# Fitting a nanobody to a bacterial phosphatase domain

How can a nanobody grip a surface where oily side chains, charges and exposed backbone lie close together? Nonpolar groups need snug cover, while polar groups that give up their water need new partners. That is the problem posed by this site on a phosphotyrosine protein phosphatase I domain-containing protein from an Armatimonadota bacterium.

Target sequence: MTLPMHVLFVCHANMCRSALAEGLAKKLAEERSLPEKILFRSSGLAAEPGRGAMPQAIKVAAQYGVDLTTHQTTPLTFGVADWADYMVAATRNQKRELIARLPVLRPRIYTFAEFVGEMTGRRPRWRDILDPVGGSEHDYQRCARLIYESLVSVFDALSGVQPRERSFLERLFRSRQPTRGFPF

Starting nanobody: QVQLVESGGGLVQAGGSLRLSCAASGNLSRLYIMGWYRQTPGSQRELVATIRLFLGLGAGNTNYVDSVKGRFTISGDNAKNTVYLQMSSLKPEDTAVYYCNLKAHYPRRGEEYNYWGQGTQVTVSS

Predicted complex (target, then binder):
């Protein structure tokens, strides 16, 4: 029996970006019948133990049917990191900080964009998930959408869903909306 | 290690079809890419098609070189650890030795291994 794949999302405080990523990823795994094949956790480079997610992150997660009210922040330690096959940092700066703190684990450390590229074979053009803290509700919504759409592409690749050209009807109905949310 | 056994090559008339098989055995990673490359004498091996495979799931993301799109299909059978290349509408320029390839990725150690089969001849007569 093959052991499950372990993915650890990492951001600064573990109160927004990595908490959203963990919650959205767990929901997608359940929806795709993969919850025992790929496991998700999250952590923060400067997290205090046992705090909650930001209220704005809880609110935007709820719009995706994800309940973050029980989220507890986890400080990054060697043991937390060593559990992971992939450590997925929100930004290039956070990836560099992870490498500096945990150089022996360097081969497991990715940015979120690099992780998407590794899983799908198609790296996105964006590089960082910007911190929405201190921003508007729209900034949190944009952050969650980027994470969600990226994770959808990862789960599509893992479940064998083939990319296909959009149908004529899909193109017709989308003529009044942006046809691209993300570069890939 | 990993061993690859190809089969299914041969001689076929232009417009015909062949199905290549590649069976993988040994210690497979949870993340790997299998594919087919082809080579004519005096040239470098060129990519034909790849399939990305995760956790023993079949039919991951595929990729094709432009010259074979719509004519060739790569697929996997995870129960047999086998990848197939269905080749249709064959042309004389498809004549080559076809090699199965497996790239195994081991993220915990940051290691990639590249395994090759011995090749199978495909000859398309005009």

Every structure and outcome here is a computer's prediction, not a laboratory measurement. Residues are numbered sequentially along each chain, without an antibody numbering scheme. Each mutant is built from and compared with the parent, the best design so far. Mutations are always in the binder. Both chains start with a P107 and an R108, so watch whose is whose.

## The binding loops at the starting interface

What happens when CDR3 receives A104N/H105R? The pair is predicted to be very harmful, leaving no reliable binding pose. In the parent, A104 has no steady contact, while H105 hydrogen-bonds to the target's Y110 and E118. Arginine might seem a natural partner for glutamate, but it may be too long for this spot. The new asparagine could also be responsible.

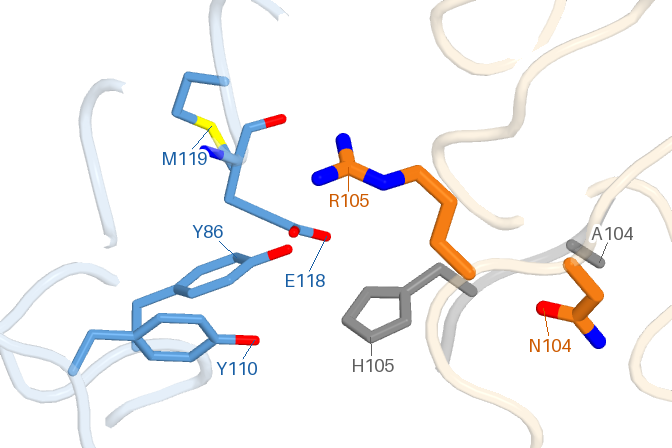
A104N/H105R is superimposed on the parent near target Y86, Y110, E118 and M119, with old side chains gray, new ones orange and target residues blue. Each close-up shows one of several predicted models, with close polar atoms joined by dashes; the description keeps to bonds found in a majority of the models.

How does the more polar CDR2 of F54S/A59E fare? It too is predicted to be very harmful, with no dependable pose. F54 rests against target L158, and A59 only grazes target G160 and V161. Serine removes a broad nonpolar face, and glutamate adds a charge with no evident partner. Either could be costly.

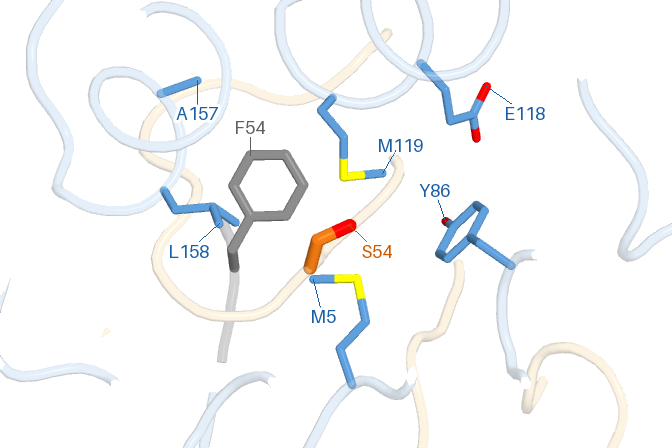
F54S is shown with target M5, Y86, E118, M119, A157 and L158.

What about larger rings, with R30Y/F54W? These are predicted to be harmful, and the binder's placement becomes uncertain. In CDR1, R30 lies along target residues T2 to M5, hydrogen-bonds to the P4 backbone and forms a salt bridge with D85. Tyrosine cannot supply that charge, and tryptophan may be too bulky beside target L158, though the two effects cannot be separated.

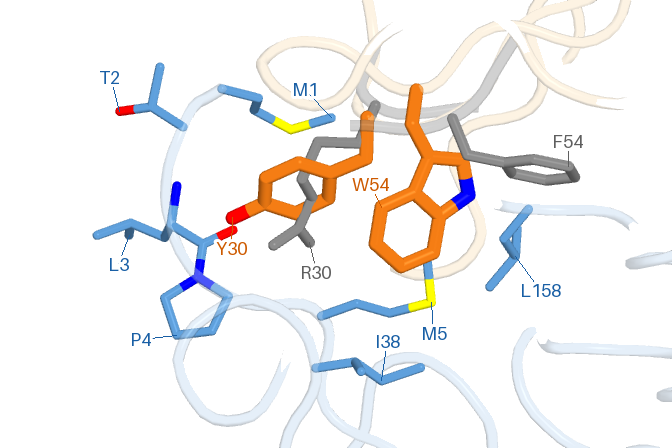
R30Y/F54W is shown with target residues M1 to M5, I38 and L158.

Does moving a branch point matter, as in CDR2's L57I? The mutation is predicted to be helpful, and the mutant becomes the parent. L57 only brushes target L34, L158 and S159, whereas I57 settles against L34, K37 and L158. Isoleucine branches closer to the backbone, which apparently suits this largely nonpolar patch. Elsewhere, binder L31 shifts from target M119 to E118, and binder R52 gains contact with target G121.

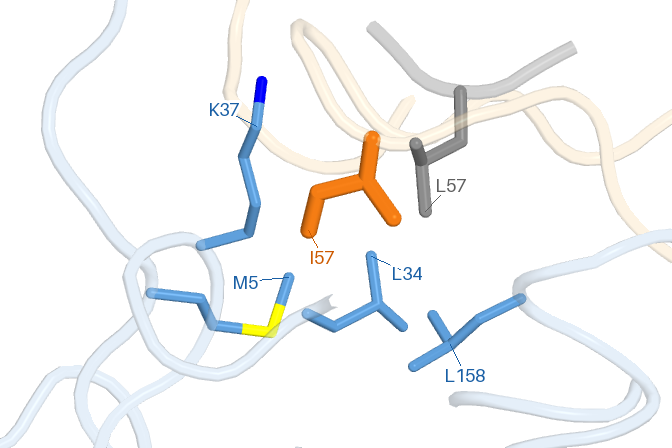
L57I is shown in superimposed binders beside target M5, L34, K37 and L158.

## Around the target's D85 and N terminus

What does P107N/N114D do in CDR3? It is predicted to be helpful, and both mutations carry forward. The binder's proline leans on target Y86. Asparagine keeps that contact, packs against Y110, and hydrogen-bonds to Y110 and the D85 backbone, using an amide that proline lacks. Binder I57 also reaches target M5, and framework T62 gains a hydrogen bond to target Q162. Position 114 has no steady contact before or after, so N107 is the likelier contributor, although it is not tested alone.

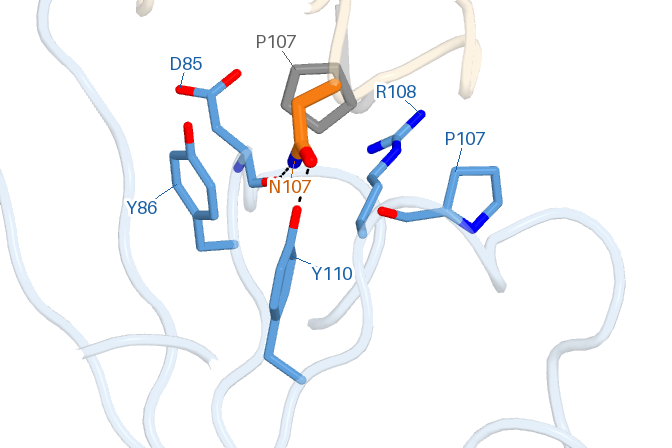
Binder P107N is shown with target D85, Y86, P107, R108 and Y110.

How does the interface take L55P/R108S? The prediction is that this is very harmful, and no trustworthy pose emerges. L55 in CDR2 touches target T2. The binder's R108 in CDR3 hydrogen-bonds to the backbone of target D82 and W83 and pairs with D85, despite the like charge of the target's R108 nearby. Serine lacks that reach and charge, while proline may distort CDR2.

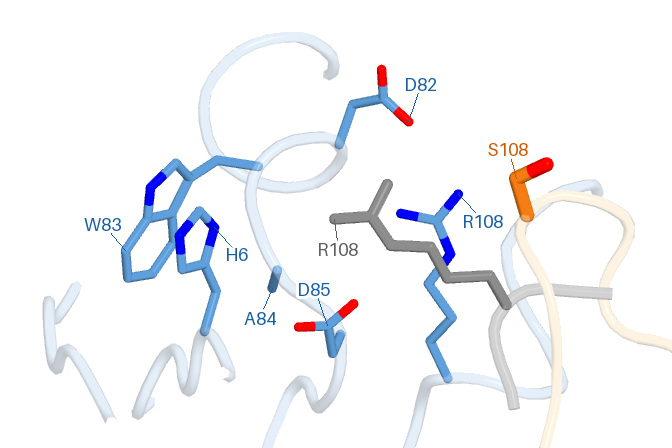
Binder R108S is shown with target H6, D82 to D85 and R108.

Where do the small polar side chains of R30N/G56T lead? They are predicted to be harmful. In this parent, R30 bonds to the target's L3 backbone and pairs with D85, but N30 merely skims M5 and D85. In CDR2, T56 packs against target T2, which glycine only grazes. Binder I57 also loses target M5, and N107 loses target Y86. The missing salt bridge is a plausible cause, though threonine may share the blame.

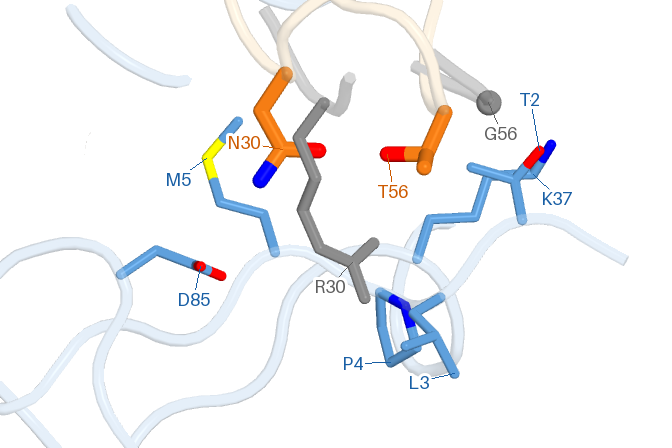
R30N/G56T is shown with target T2 to M5, K37 and D85.

What follows from I57G/N107P? This combination is predicted to be harmful. Glycine gives up isoleucine's packing on target M5, L34 and L158. Proline rests on target D85 and Y86 but loses asparagine's hydrogen bonds. Neighboring contacts shift as well, with binder F54 leaving target M119. The result fits useful roles for both I57 and N107 without telling us which matters more.

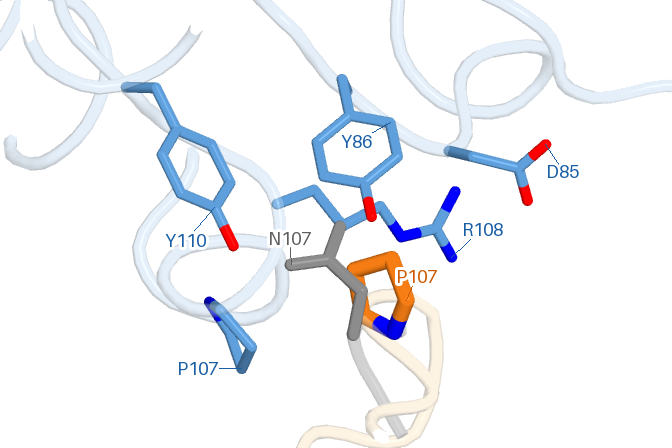
Binder N107P is shown with target D85, Y86, P107, R108 and Y110.

Can a ring stand in for the binder's arginine in R108F? This single mutation is predicted to be very harmful, with no credible pose. Phenylalanine is large and removes the like charge near target R108, but it can neither bond to the D82 and W83 backbone nor pair with D85. Those polar interactions evidently outweigh any repulsion.

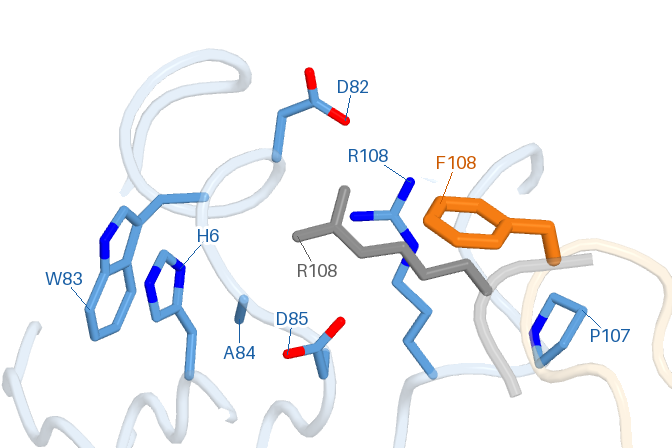
Binder R108F is shown with target H6, D82 to D85, P107 and R108.

## The target's L158 and P107 and their surroundings

How does a polar ring perform in F54H? It is predicted to be harmful. Like phenylalanine, histidine packs against target M119 and L158, and it even adds a hydrogen bond to the M119 backbone. However, binder I57 loses target M5, and T62 loses its bond to target Q162. A new hydrogen bond may not repay the cost of placing a smaller, more polar ring among oily side chains.

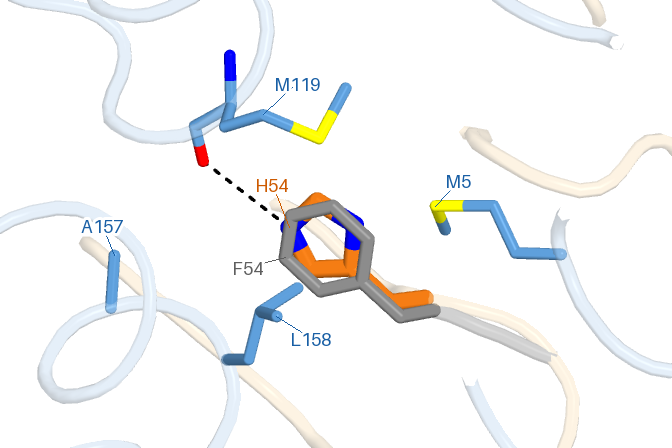
F54H is shown with target M5, M119, A157 and L158.

What comes of adding a small side chain to CDR3 with G110S? The change is predicted to be harmful. Serine packs against target P107, which glycine scarcely touches, so the contacts do not explain the result. Perhaps the loop needs a backbone shape that glycine adopts more easily.

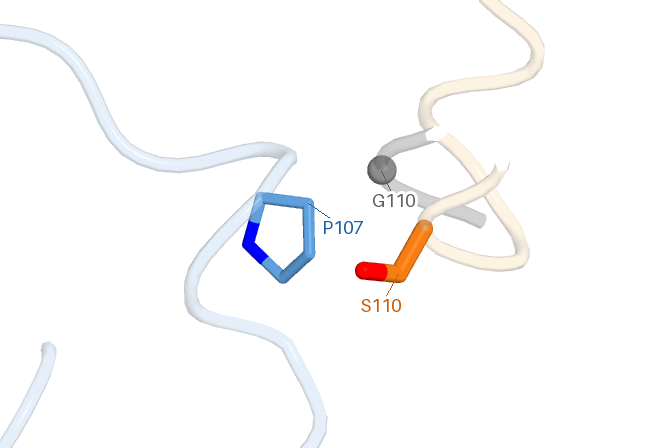
G110S is shown beside target P107.

And if two glycines become hydrophobic, in G56L/G110I? That is predicted to be very harmful, and the pose is no longer reliable. G56 lies lightly against target T2 and K37, and G110 against target P107. Bulky replacements could crowd the target or bend either loop, so light contact need not mean spare room.

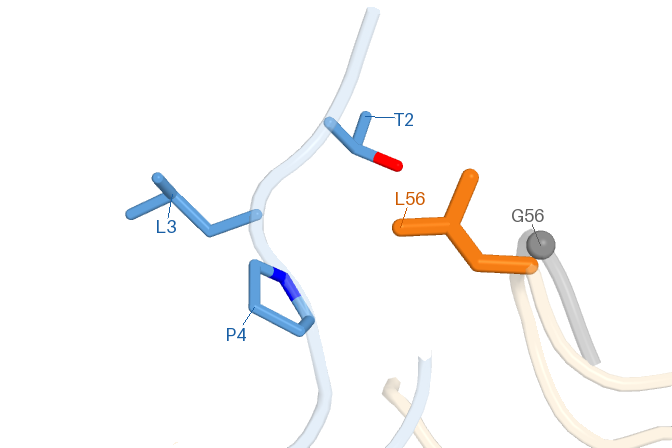
G56L is shown with target T2, L3 and P4.

What is the effect of R30K/N107D? Together they are predicted to be harmful. K30 keeps the bond to the target's L3 backbone and touches M5 and D85, but without the salt bridge. D107 loses asparagine's contacts with target D85, Y86 and Y110, and only brushes target P107. Aspartate cannot donate a side-chain hydrogen bond and brings negative charge toward D85, which may explain its retreat.

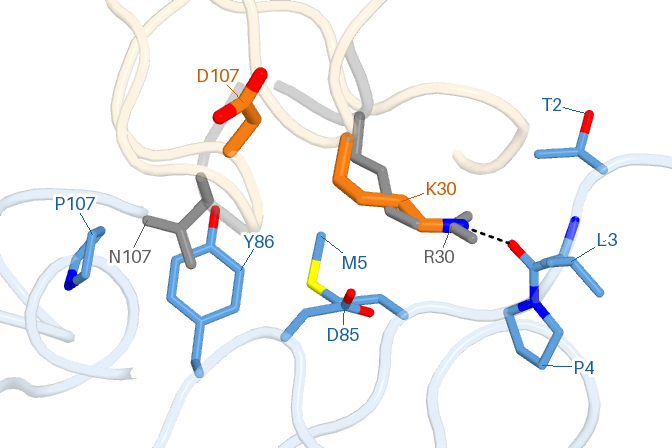
R30K/N107D is shown with target T2 to M5, D85, Y86 and P107.

Is leucine interchangeable with phenylalanine in F54L? The swap is predicted to be very harmful, leaving no convincing pose. Leucine is nonpolar but lacks the flat face that F54 presents to target M119 and L158. Since histidine keeps a pose and leucine does not, ring shape seems to matter alongside hydrophobicity.

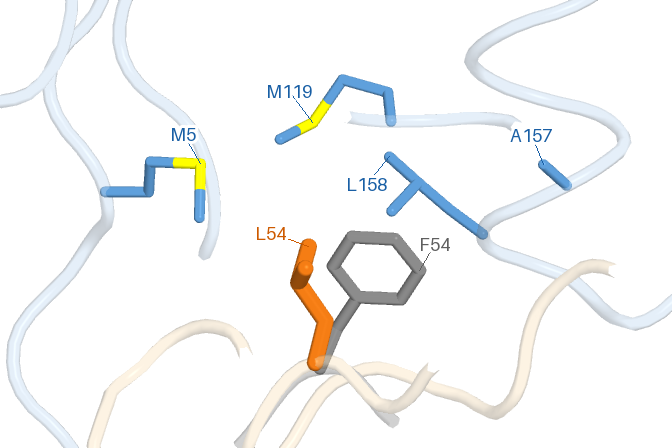
F54L is shown with target M5, M119, A157 and L158.

## The target's T2, D85 and E118

How does lysine behave with a different companion, in R30K/G56A? This pair is predicted to be helpful, and it becomes the parent. K30 keeps arginine's salt bridge with target D85 and bonds to the backbone of P4 instead of L3. A56 puts a methyl group against target T2, apparently a modest enough addition to fit. Binder R52 regains target T120 and framework N61 adds a backbone bond with target A157, while I57 loses target M5 and A59 loses its bond to target G160. Neither mutation can take sole credit, but the result points toward D107 as the trouble in R30K/N107D.

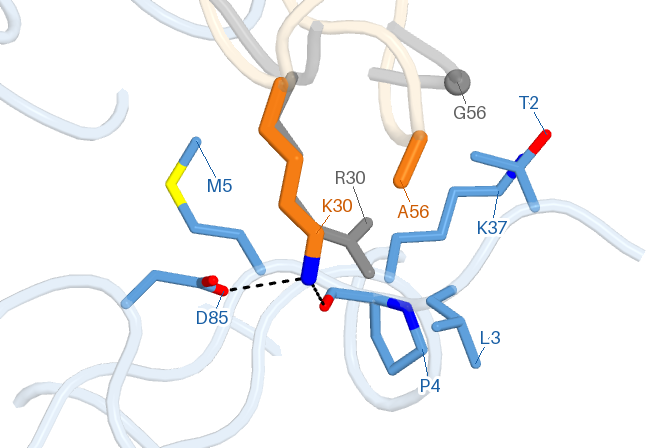
R30K/G56A is shown with target T2 to M5, K37 and D85.

What does a charge reversal bring in R108E/G110S? The mutant is predicted to be very harmful. Glutamate might in principle attract the target's R108, but it abandons D82, W83 and D85 and, like S110, only grazes target P107. Binder N107 also loses its bond to target Y110. G110S alone does less damage in an earlier parent, so losing the arginine probably deepens the harm.

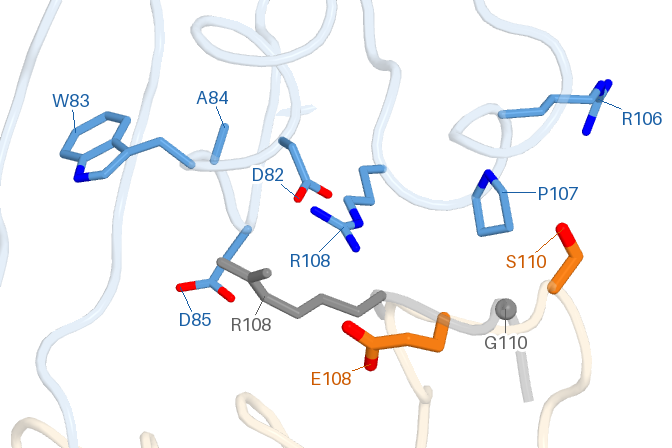
Binder R108E/G110S is shown with target D82 to D85 and R106 to R108.

How do the nonpolar substitutions L55V/H105M turn out? They are predicted to be very harmful. V55 still packs against target T2, but M105 hardly meets target E118, to which histidine hydrogen-bonds. Binder L31 also loses E118, and N107 loses its bond to the target's D85 backbone. Methionine's inability to replace the histidine bond is the likelier explanation, though valine is not tested separately.

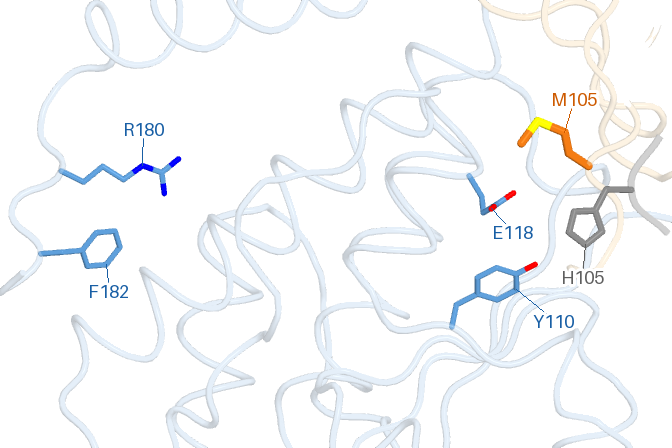
H105M is shown with target Y110, E118, R180 and F182.

## What this target wants

The best design carries R30K/G56A/L57I/P107N/N114D and is predicted to be far better than the start.

Final nanobody: QVQLVESGGGLVQAGGSLRLSCAASGNLSKLYIMGWYRQTPGSQRELVATIRLFLAIGAGNTNYVDSVKGRFTISGDNAKNTVYLQMSSLKPEDTAVYYCNLKAHYNRRGEEYDYWGQGTQVTVSS

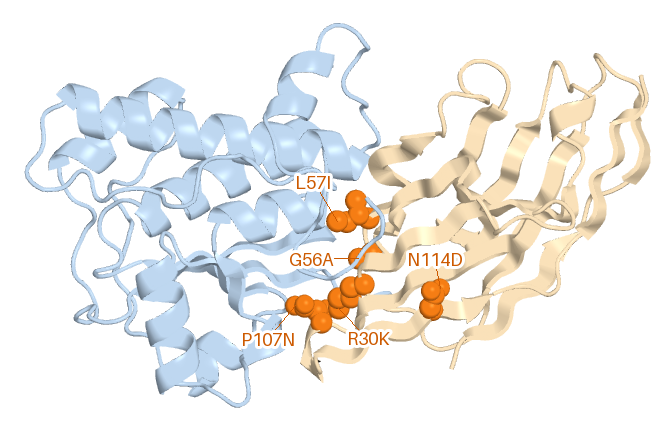
The final complex is shown with the target pale blue, the binder pale orange and the side chains that differ from the start as orange spheres.

Around target D85, the predictions favor positive charges and hydrogen-bond donors. Binder R108 reaches D85 and the D82 and W83 backbone, K30 pairs with D85 from CDR1, and neutral N107 links the D85 backbone to target Y110. Nearby, H105 supplies a hydrogen bond to target E118. Binder R52, N61 and T62 add polar contacts, but their importance is untested.

Around target L158, the predictions favor nonpolar side chains of particular shapes: phenylalanine at binder position 54 and isoleucine at 57. They also favor keeping things small at the edges, with alanine at 56 and glycine at 110. They argue against replacing F54 or the binder's R108, placing acids at 107 or 108, and loading the small positions with bulk, even when a substitution offers an extra contact.